A lone tyrosine sits among aspartates and glutamates at this site on a transcriptional repressor from Coriobacteriia. Facing it is a helical minibinder of 80 residues. All structures and binding effects here come from a structure prediction model, not from measurement.

Target sequence: MQQRRNTHQRQLVLEAVQGRCDHPTADDIYLEVRARDQRISRATVYRNLHLLAEDGQITSVRVPGGERFDRRRDDHTHVVCRVCGAVADAPLPYLDELDEDAARATGYEVTSHEILFEGICPTCQKSLRDQASDEGHEARGA

Starting binder: NNMTSRQKTKLRRFTGRAIEQVIIAARAGNEEKVLYYLRLMLRNGVSAERIEELLEEGAEDDPEREKILRIAMRLLRALQ

The predicted pose of the binder on its target:
């Protein structure tokens, strides 16, 4: 009974991550799963996210402000918006030469790297352009 | 060796990239780079037998398969 309930809760968490491509936070997943299972605790959702990431069924992505969760399990690159925190995939090939260069420069045996780009997402770019236009408009009140 | 599932996944990804680099390097005749990646895989716990299996799989459809495997296998044996 308890093991079937735990398996069901883990499946709900997995499905919530798998159904998204926006790199949700743990709290985003909790709110989604809670809508389907009102008894589920925040601690249970966070524990299941951690277990799923350790098990390799999802990936955790470290960004400023905390962890995000990614349904993809392959090597790939991310970009984070420094304004709103949105995370997107950056479909760039893995750069093996960067590992080789780092090894040459440091004397470390380098087996991997991760890249996190920071920038401003299209939504925030539009908002900033709209704000700049409004602030520069002296005759608006006329 | 009690690697976590996450550590196993990272090793698998690294190994896949390293095999690809060996194949590219062997095709180009770049024996120094072949040795670099073979040594790196061995030092990270990938067995010579596993490396051979992955090279055979990775080069299966390559038009230069014979050249690639001849170079890579000879250099792998030299490291043993």
């Amino acid at each position: 009974m308890q093991q079937r309930r735990n398996t069901h809760q883990r499946q709900l968490v997995l499905e919530a991550v798998q159904g998204r491509c926006d790199h949700p936070t743990a709290d985003d997943i909790y709110l989604e799963v809670r809508a389907r299972d009102q008894r589920i605790s925040r601690a249970t959702v966070y524990r299941n996210l951690h277990l799923l990431a350790e098990d390799g069924q999802i990936t955790s992505v470290r960004v400023p402000g905390g962890e995000r969760f990614d349904r993809r399990r392959d090597d790939h690159t991310h970009v984070v918006c420094r304004v709103c925190g949105a995370v997107a995939d950056a479909p760039l090939p893995y750069l093996d030469e960067l590992d080789e260069d780092a090894a040459r420069a440091t004397g470390y045996e380098v087996t991997s790297h991760e890249i996190l780009f920071e920038g401003i997402c299209p939504t925030c770019q539009k908002s900033l352009r709209d704000q700049a236009s409004d602030e520069g408009h002296e005759a608006r009140g006329a | 060796n009690n690697m976590t599932s996450r550590q196993k996944t990272k090793l698998r990804r690294f190994t896949g990239r390293a095999i690809e680099q060996v194949i590219i390097a062997a095709r180009a005749g770049n024996e120094e780079k072949v040795l670099y990646y073979l040594r790196l895989m061995l030092r990270n716990g990938v067995s010579a037998e596993r490396i051979e299996e992955l090279l055979e799989e990775g080069a299966e459809d390559d038009p230069e398969r014979e050249k690639i495997l001849r170079i890579a296998m000879r250099l792998l044996r030299a490291l043993q």

Each variant is made from the parent, the best design so far, and compared with it. Target residues are marked as such; all others belong to the binder.

Comment on Arg17→Lys: seems to hurt predicted binding badly. From helix 1, Arg17 forms a salt bridge with target Asp75, lies against and hydrogen-bonds to target Tyr94, and hydrogen-bonds to the backbone of target Thr111. With lysine, the model cannot place the binder reliably. The charge is conserved, so the missing ingredient is probably arginine's flat guanidinium group, which can engage several partners at once.

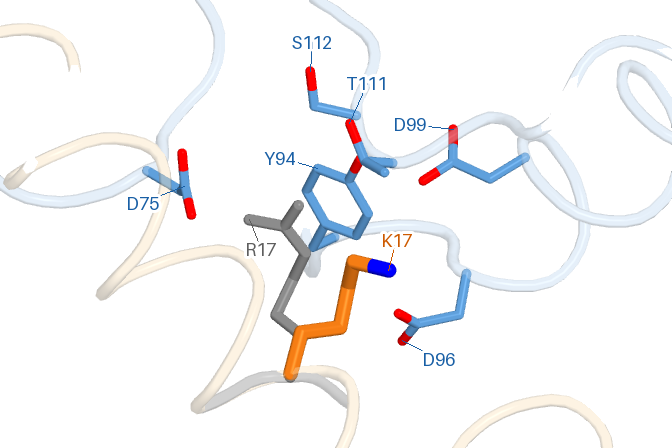
Arg17→Lys laid onto the parent's pose near target Asp75, Tyr94 and Thr111, with the old side chain gray, the new one orange and target residues blue. Here and below, any dashes link polar atoms that lie close in one sampled model; the discussion ignores those that don't recur across predictions.

Seemingly, the Tyr37→Lys variant's predicted affinity is about the same as the parent's. On helix 2, Tyr37 rests against target Glu100 and hydrogen-bonds to it. Lysine keeps the packing and makes a salt bridge instead, while Leu40 loses its packing against target Thr111. The changes may roughly cancel, and Tyr37 stays.

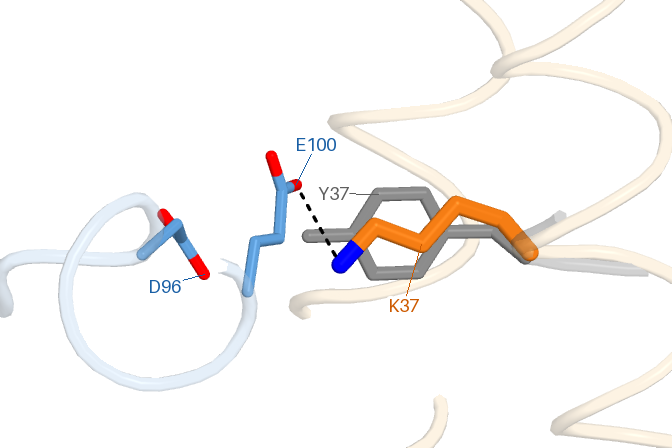
Tyr37→Lys beside target Asp96 and Glu100.

Per the model, Arg13→Val probably lowers affinity for the target. Arg13, on helix 1, hydrogen-bonds to the backbone of target Arg73 and lies along target Asp74 and Asp75. Valine only grazes that last aspartate, and appears to lack the reach and polarity this acidic loop calls for. Arginine is retained.

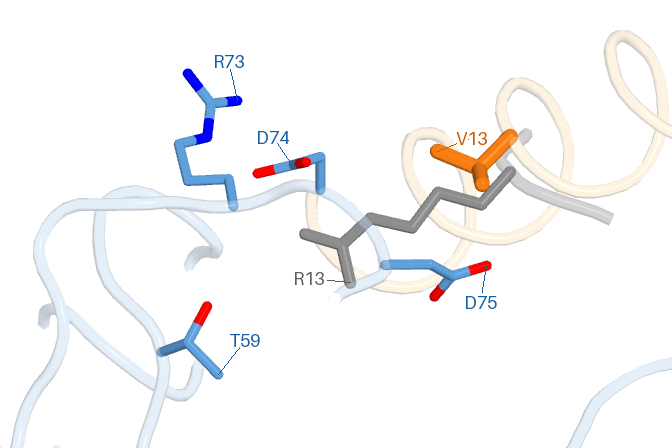
Arg13→Val beside target Arg73, Asp74 and Asp75.

In the Arg6→Lys variant, modelled binding is about as strong as in the parent. Early in helix 1, Arg6 hydrogen-bonds to the backbone of target Ala53. Lysine instead leans on target Glu54, and their backbones share a hydrogen bond. This looks like an even exchange, and the parent stands.

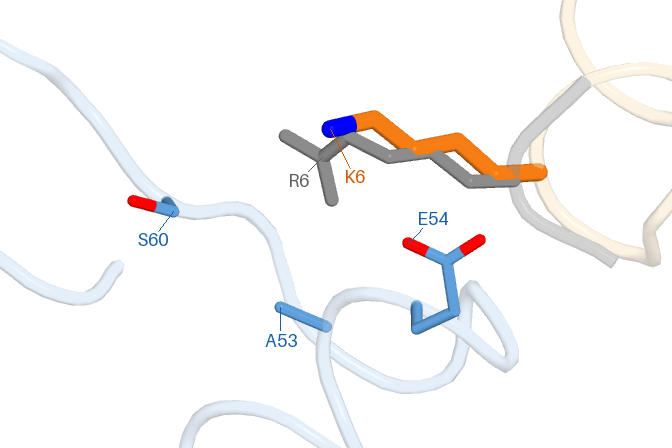
Arg6→Lys beside target Ala53 and Glu54.

My guess from the prediction is that Ser5→Ala leaves binding essentially unchanged. Either residue sits against target Asp55 from the start of helix 1, suggesting that the serine hydroxyl adds little. Alanine is not adopted.

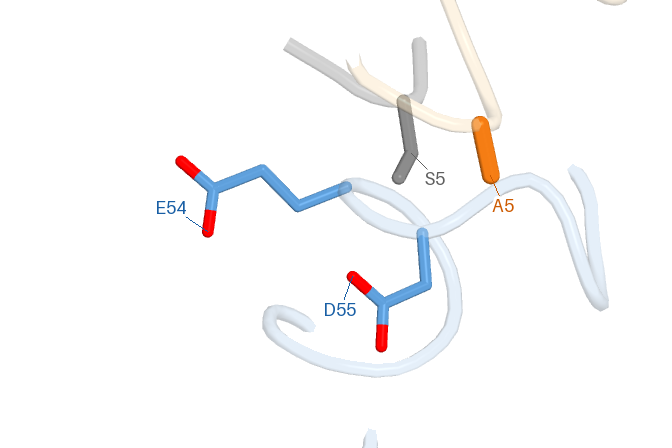
Ser5→Ala beside target Glu54 and Asp55.

Quick pass on Arg13→His/Arg17→Tyr/Gln21→Val/Tyr37→Lys: seems to hurt computed binding severely. No dependable complex emerges, so there are no new contacts to read. Both arginines facing target Asp75 are gone, as is Gln21, which hydrogen-bonds to target Asp96. The earlier single substitutions make positions 13 and 17 suspects, but this variant cannot apportion blame.

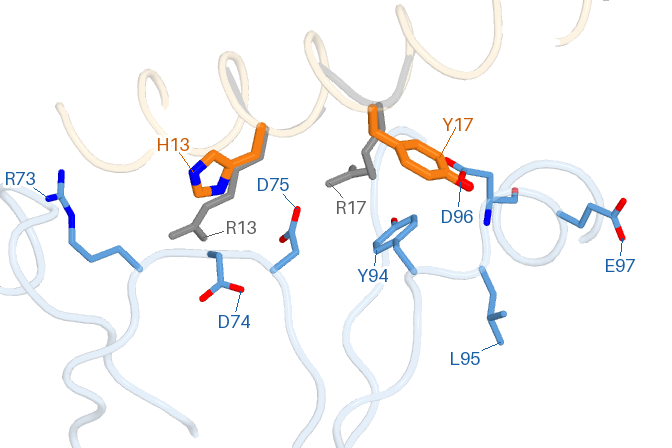
Arg17→Tyr and Arg13→His laid onto the parent's pose near target Arg73, Asp75 and Tyr94.

Comment on Ser5→Gly: seems to help predicted binding. Where serine presses on target Asp55, glycine only brushes target Glu54, Asp55 and Gly56, and neighbouring Arg6 gains packing against target Glu54. Since alanine makes no difference, the benefit may come from removing the side chain entirely, letting the helix tip settle. This variant becomes the parent.

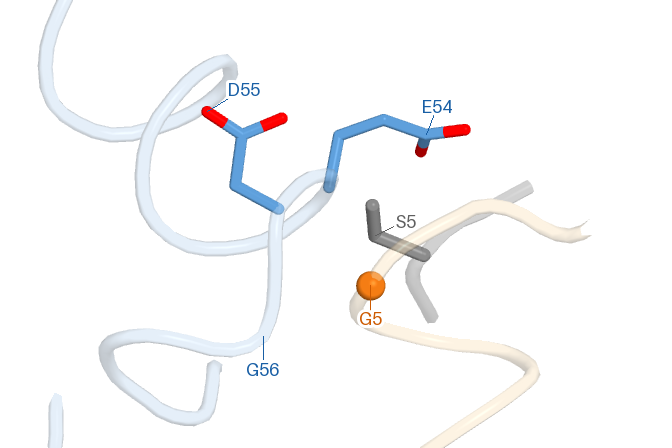
Ser5→Gly beside target Glu54, Asp55 and Gly56.

Seemingly, the Arg6→Lys/Arg17→Lys/Tyr36→Phe/Leu40→Phe variant's predicted affinity is far below the parent's. In the parent, Arg6 has a salt bridge with target Glu54, Tyr36 skims target Glu100 and Ala103, and Leu40 nestles against target Glu109 and Thr111. The variant has no trustworthy placement and is dropped. Lysine at 17, already damaging alone, could suffice to explain this, though the others may contribute.

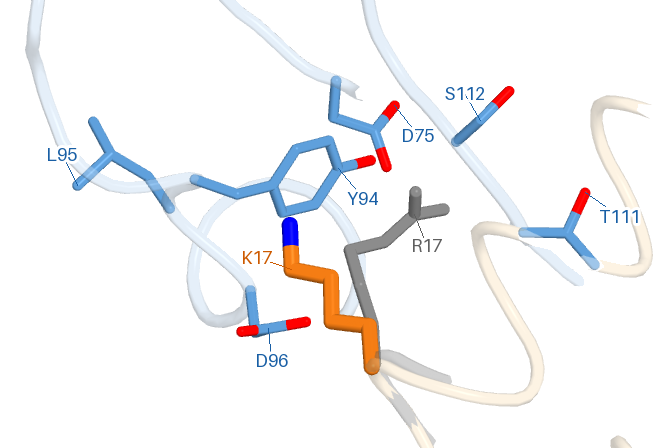
Arg17→Lys laid onto the parent's pose near target Asp75, Tyr94 and Thr111.

Per the model, Arg6→Ile/Arg12→Pro/Phe14→Ser/Leu40→Met probably lowers affinity sharply. The binder's position becomes uncertain. Isoleucine cannot keep the salt bridge with target Glu54, and serine lacks the ring that Phe14 sets against target Thr111. Arg12 hardly meets target Arg73, but proline there could distort helix 1. These causes cannot be separated, and the parent stays.

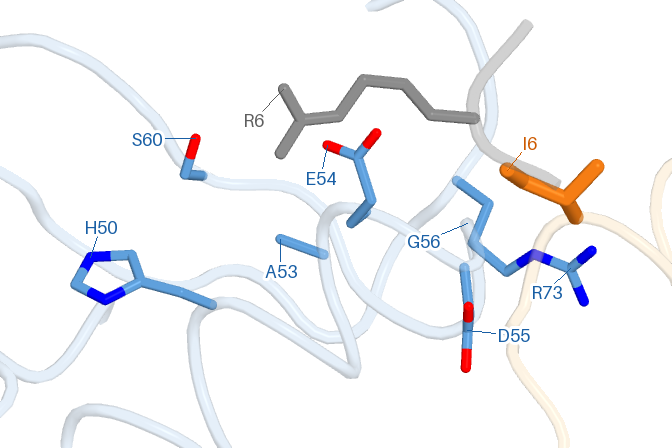
Arg6→Ile laid onto the parent's pose near target Ala53, Glu54 and Asp55.

In the Thr9→Gln variant, binding is expected to be about as strong as in the parent. Thr9, on helix 1, makes only glancing contact with target Gly56 and Arg73. Glutamine hydrogen-bonds to the backbones of target Ala53 and Ile58, and Lys10 gains a salt bridge with target Glu114. However, Arg6 loses its packing and salt bridge with target Glu54, which plausibly offsets the gains. Glutamine is not carried forward.

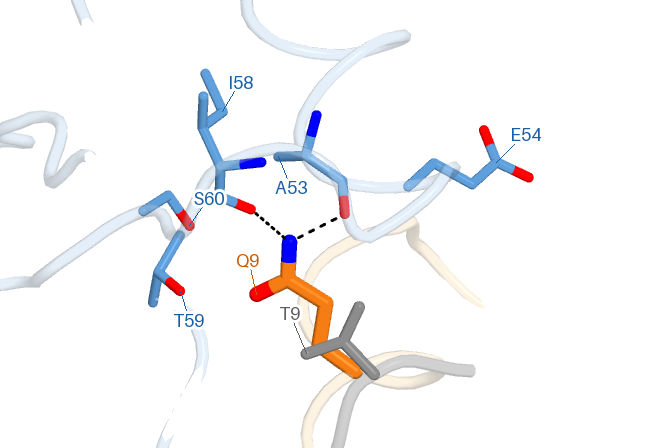
Thr9→Gln near target Ala53, Glu54 and Ile58, with the parent laid onto the variant's pose.

My guess from the model is that Phe14→His weakens binding greatly. Phenylalanine reaches from helix 1 to cover target Thr111, whereas histidine yields no convincing arrangement of the two chains. A smaller, more polar ring may be a poor replacement for that hydrophobic contact. Phe14 stays.

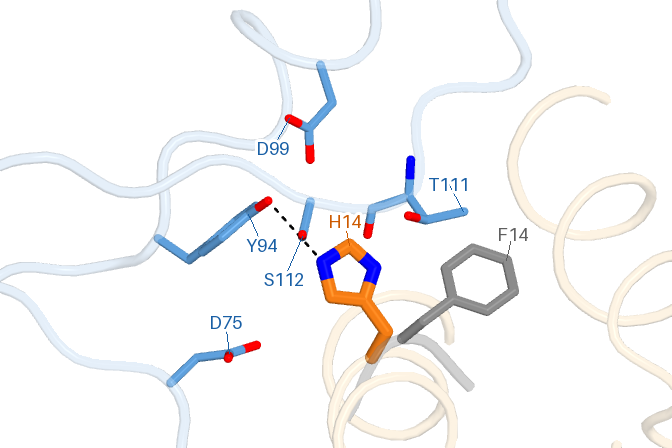
Phe14→His near target Asp75, Tyr94 and Thr111.

Quick pass on Arg6→Leu/Arg12→Pro/Arg13→Asp/Phe14→Val: seems to hurt predicted binding heavily. The model finds no reliable fit, and the variant is discarded. Aspartate brings negative charge to a position facing target Asp74 and Asp75, proline again threatens the helix, and the side chains serving target Glu54 and Thr111 are replaced. Any of these could matter.

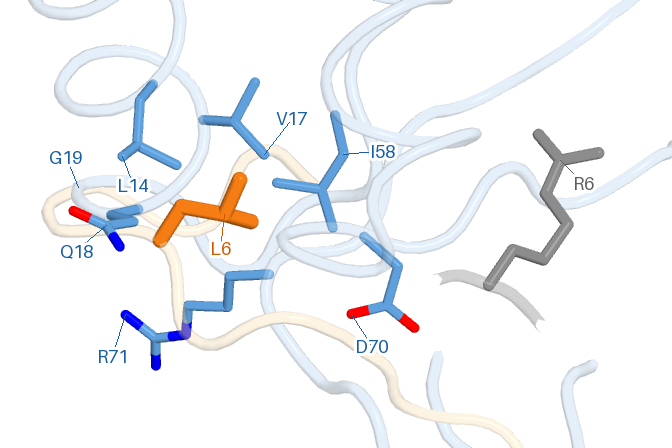
Arg6→Leu laid onto the parent's pose, with target Ile58, Asp70 and Arg71 among the residues drawn.

Comment on Tyr36→Phe: seems to hurt modelled binding badly. Tyr36, on helix 2, has only faint contact with target Glu100 and Ala103, yet without its hydroxyl the binder is no longer placed with confidence. The contacts do not explain this. Tyrosine is retained.

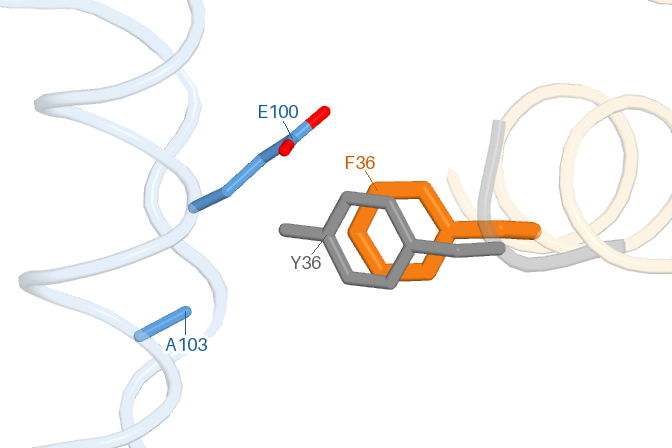
Tyr36→Phe beside target Glu100 and Ala103.

Seemingly, the Thr9→Asn variant's predicted affinity is higher than the parent's. A passing touch becomes a hydrogen bond to the backbone of target Gly56, and Arg6 keeps its packing and salt bridge with target Glu54. One methylene shorter than glutamine, asparagine may be just long enough to add a bond without disturbing its neighbours. This is the new parent, carrying Gly5 and Asn9.

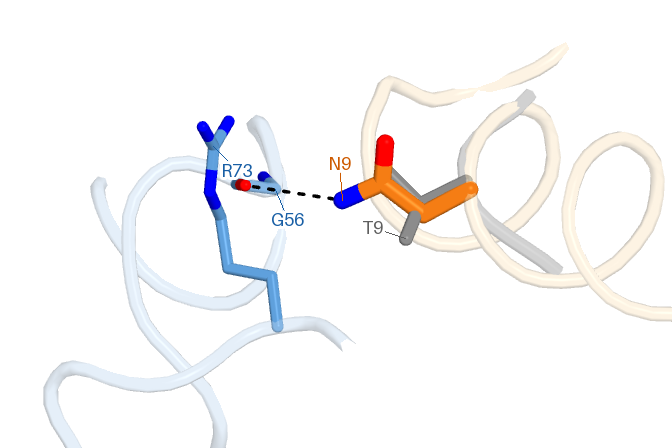
Thr9→Asn beside target Gly56 and Arg73.

Per the model, Arg6→Gln/Arg17→Ser/Arg43→Asn/Asn44→Ser probably lowers affinity by a wide margin. The three arginines form salt bridges with target Glu54, Asp75 and Glu109 respectively, while Asn44 just reaches target Thr111. Their shorter, neutral replacements give no credible complex. Lost charge pairing is a likely cause, though no substitution is isolated. The parent stands.

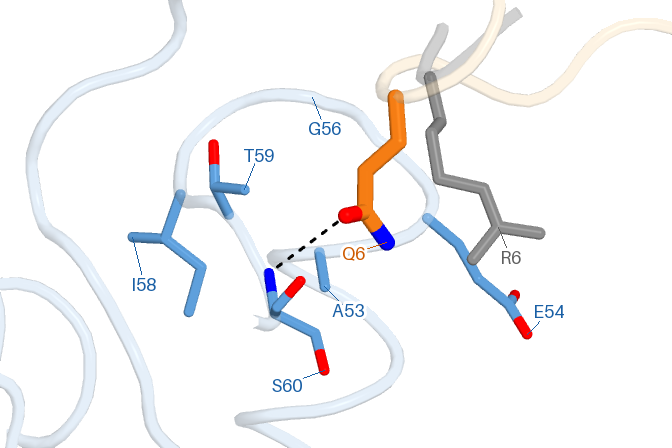
Arg6→Gln near target Ala53, Glu54 and Gly56.

In the Gln7→Glu/Glu20→Arg/Asn44→Gln/Glu66→Asp variant, computed binding is stronger than in the parent. On helix 2, the longer Gln44 packs against target Thr111, which asparagine scarcely reaches. Positions 7 and 20 on helix 1 and 66 on helix 4 have no persistent target contact before or after. The new packing is a tempting explanation, but indirect effects of the others cannot be excluded. All four are kept.

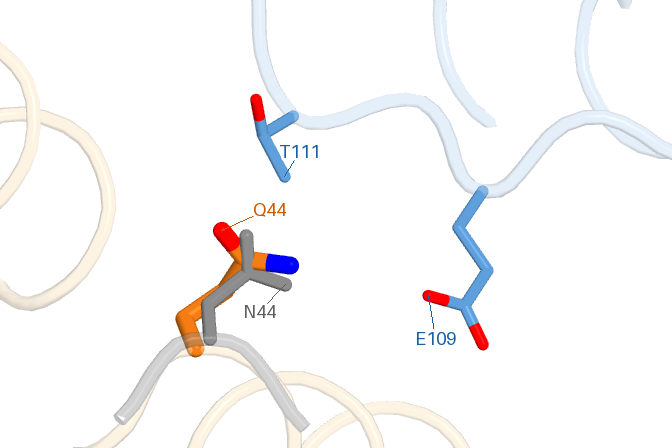
Asn44→Gln beside target Glu109 and Thr111.

That variant is the overall best, combining Ser5→Gly/Gln7→Glu/Thr9→Asn/Glu20→Arg/Asn44→Gln/Glu66→Asp. It is predicted to bind far better than the starting design, with a confidently modelled interface.

Final binder: NNMTGREKNKLRRFTGRAIRQVIIAARAGNEEKVLYYLRLMLRQGVSAERIEELLEEGAEDDPERDKILRIAMRLLRALQ

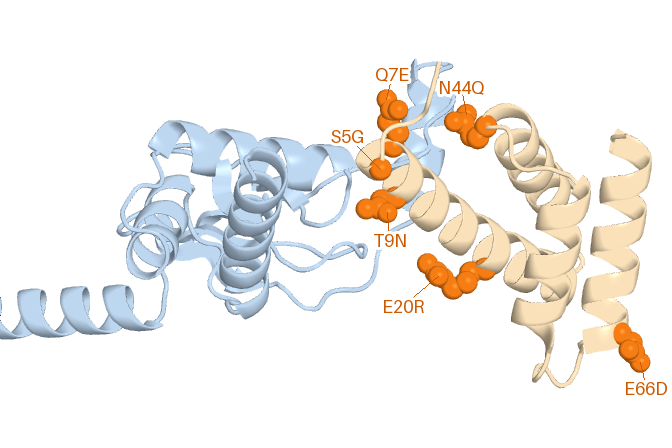
The final complex, with the target pale blue, the binder pale orange and side chains that differ from the start as orange spheres.

The predictions favor a binder that meets this acidic surface with long basic side chains and hydrogen bonds to exposed backbone. Arg17 and Arg13 appear to carry the centre around target Asp75 and Tyr94, with the hydrophobic ring of Phe14 on target Thr111. Tyrosine is preferred at 36 despite its slight contact. Gln21, Lys33, Leu40, Arg43 and Gln44 complete the interface along target Asp96, Glu100, Glu109 and Thr111, though none is tested alone.

At the edge, the model prefers glycine at 5 and a short amide at 9, and tolerates lysine at 6 or 37. It argues against lysine at 17, valine at 13, histidine at 14 and phenylalanine at 36, so even conservative substitutions deserve caution. Proline within helix 1 and removal of several interface arginines also look worth avoiding, on the evidence of combined substitutions only.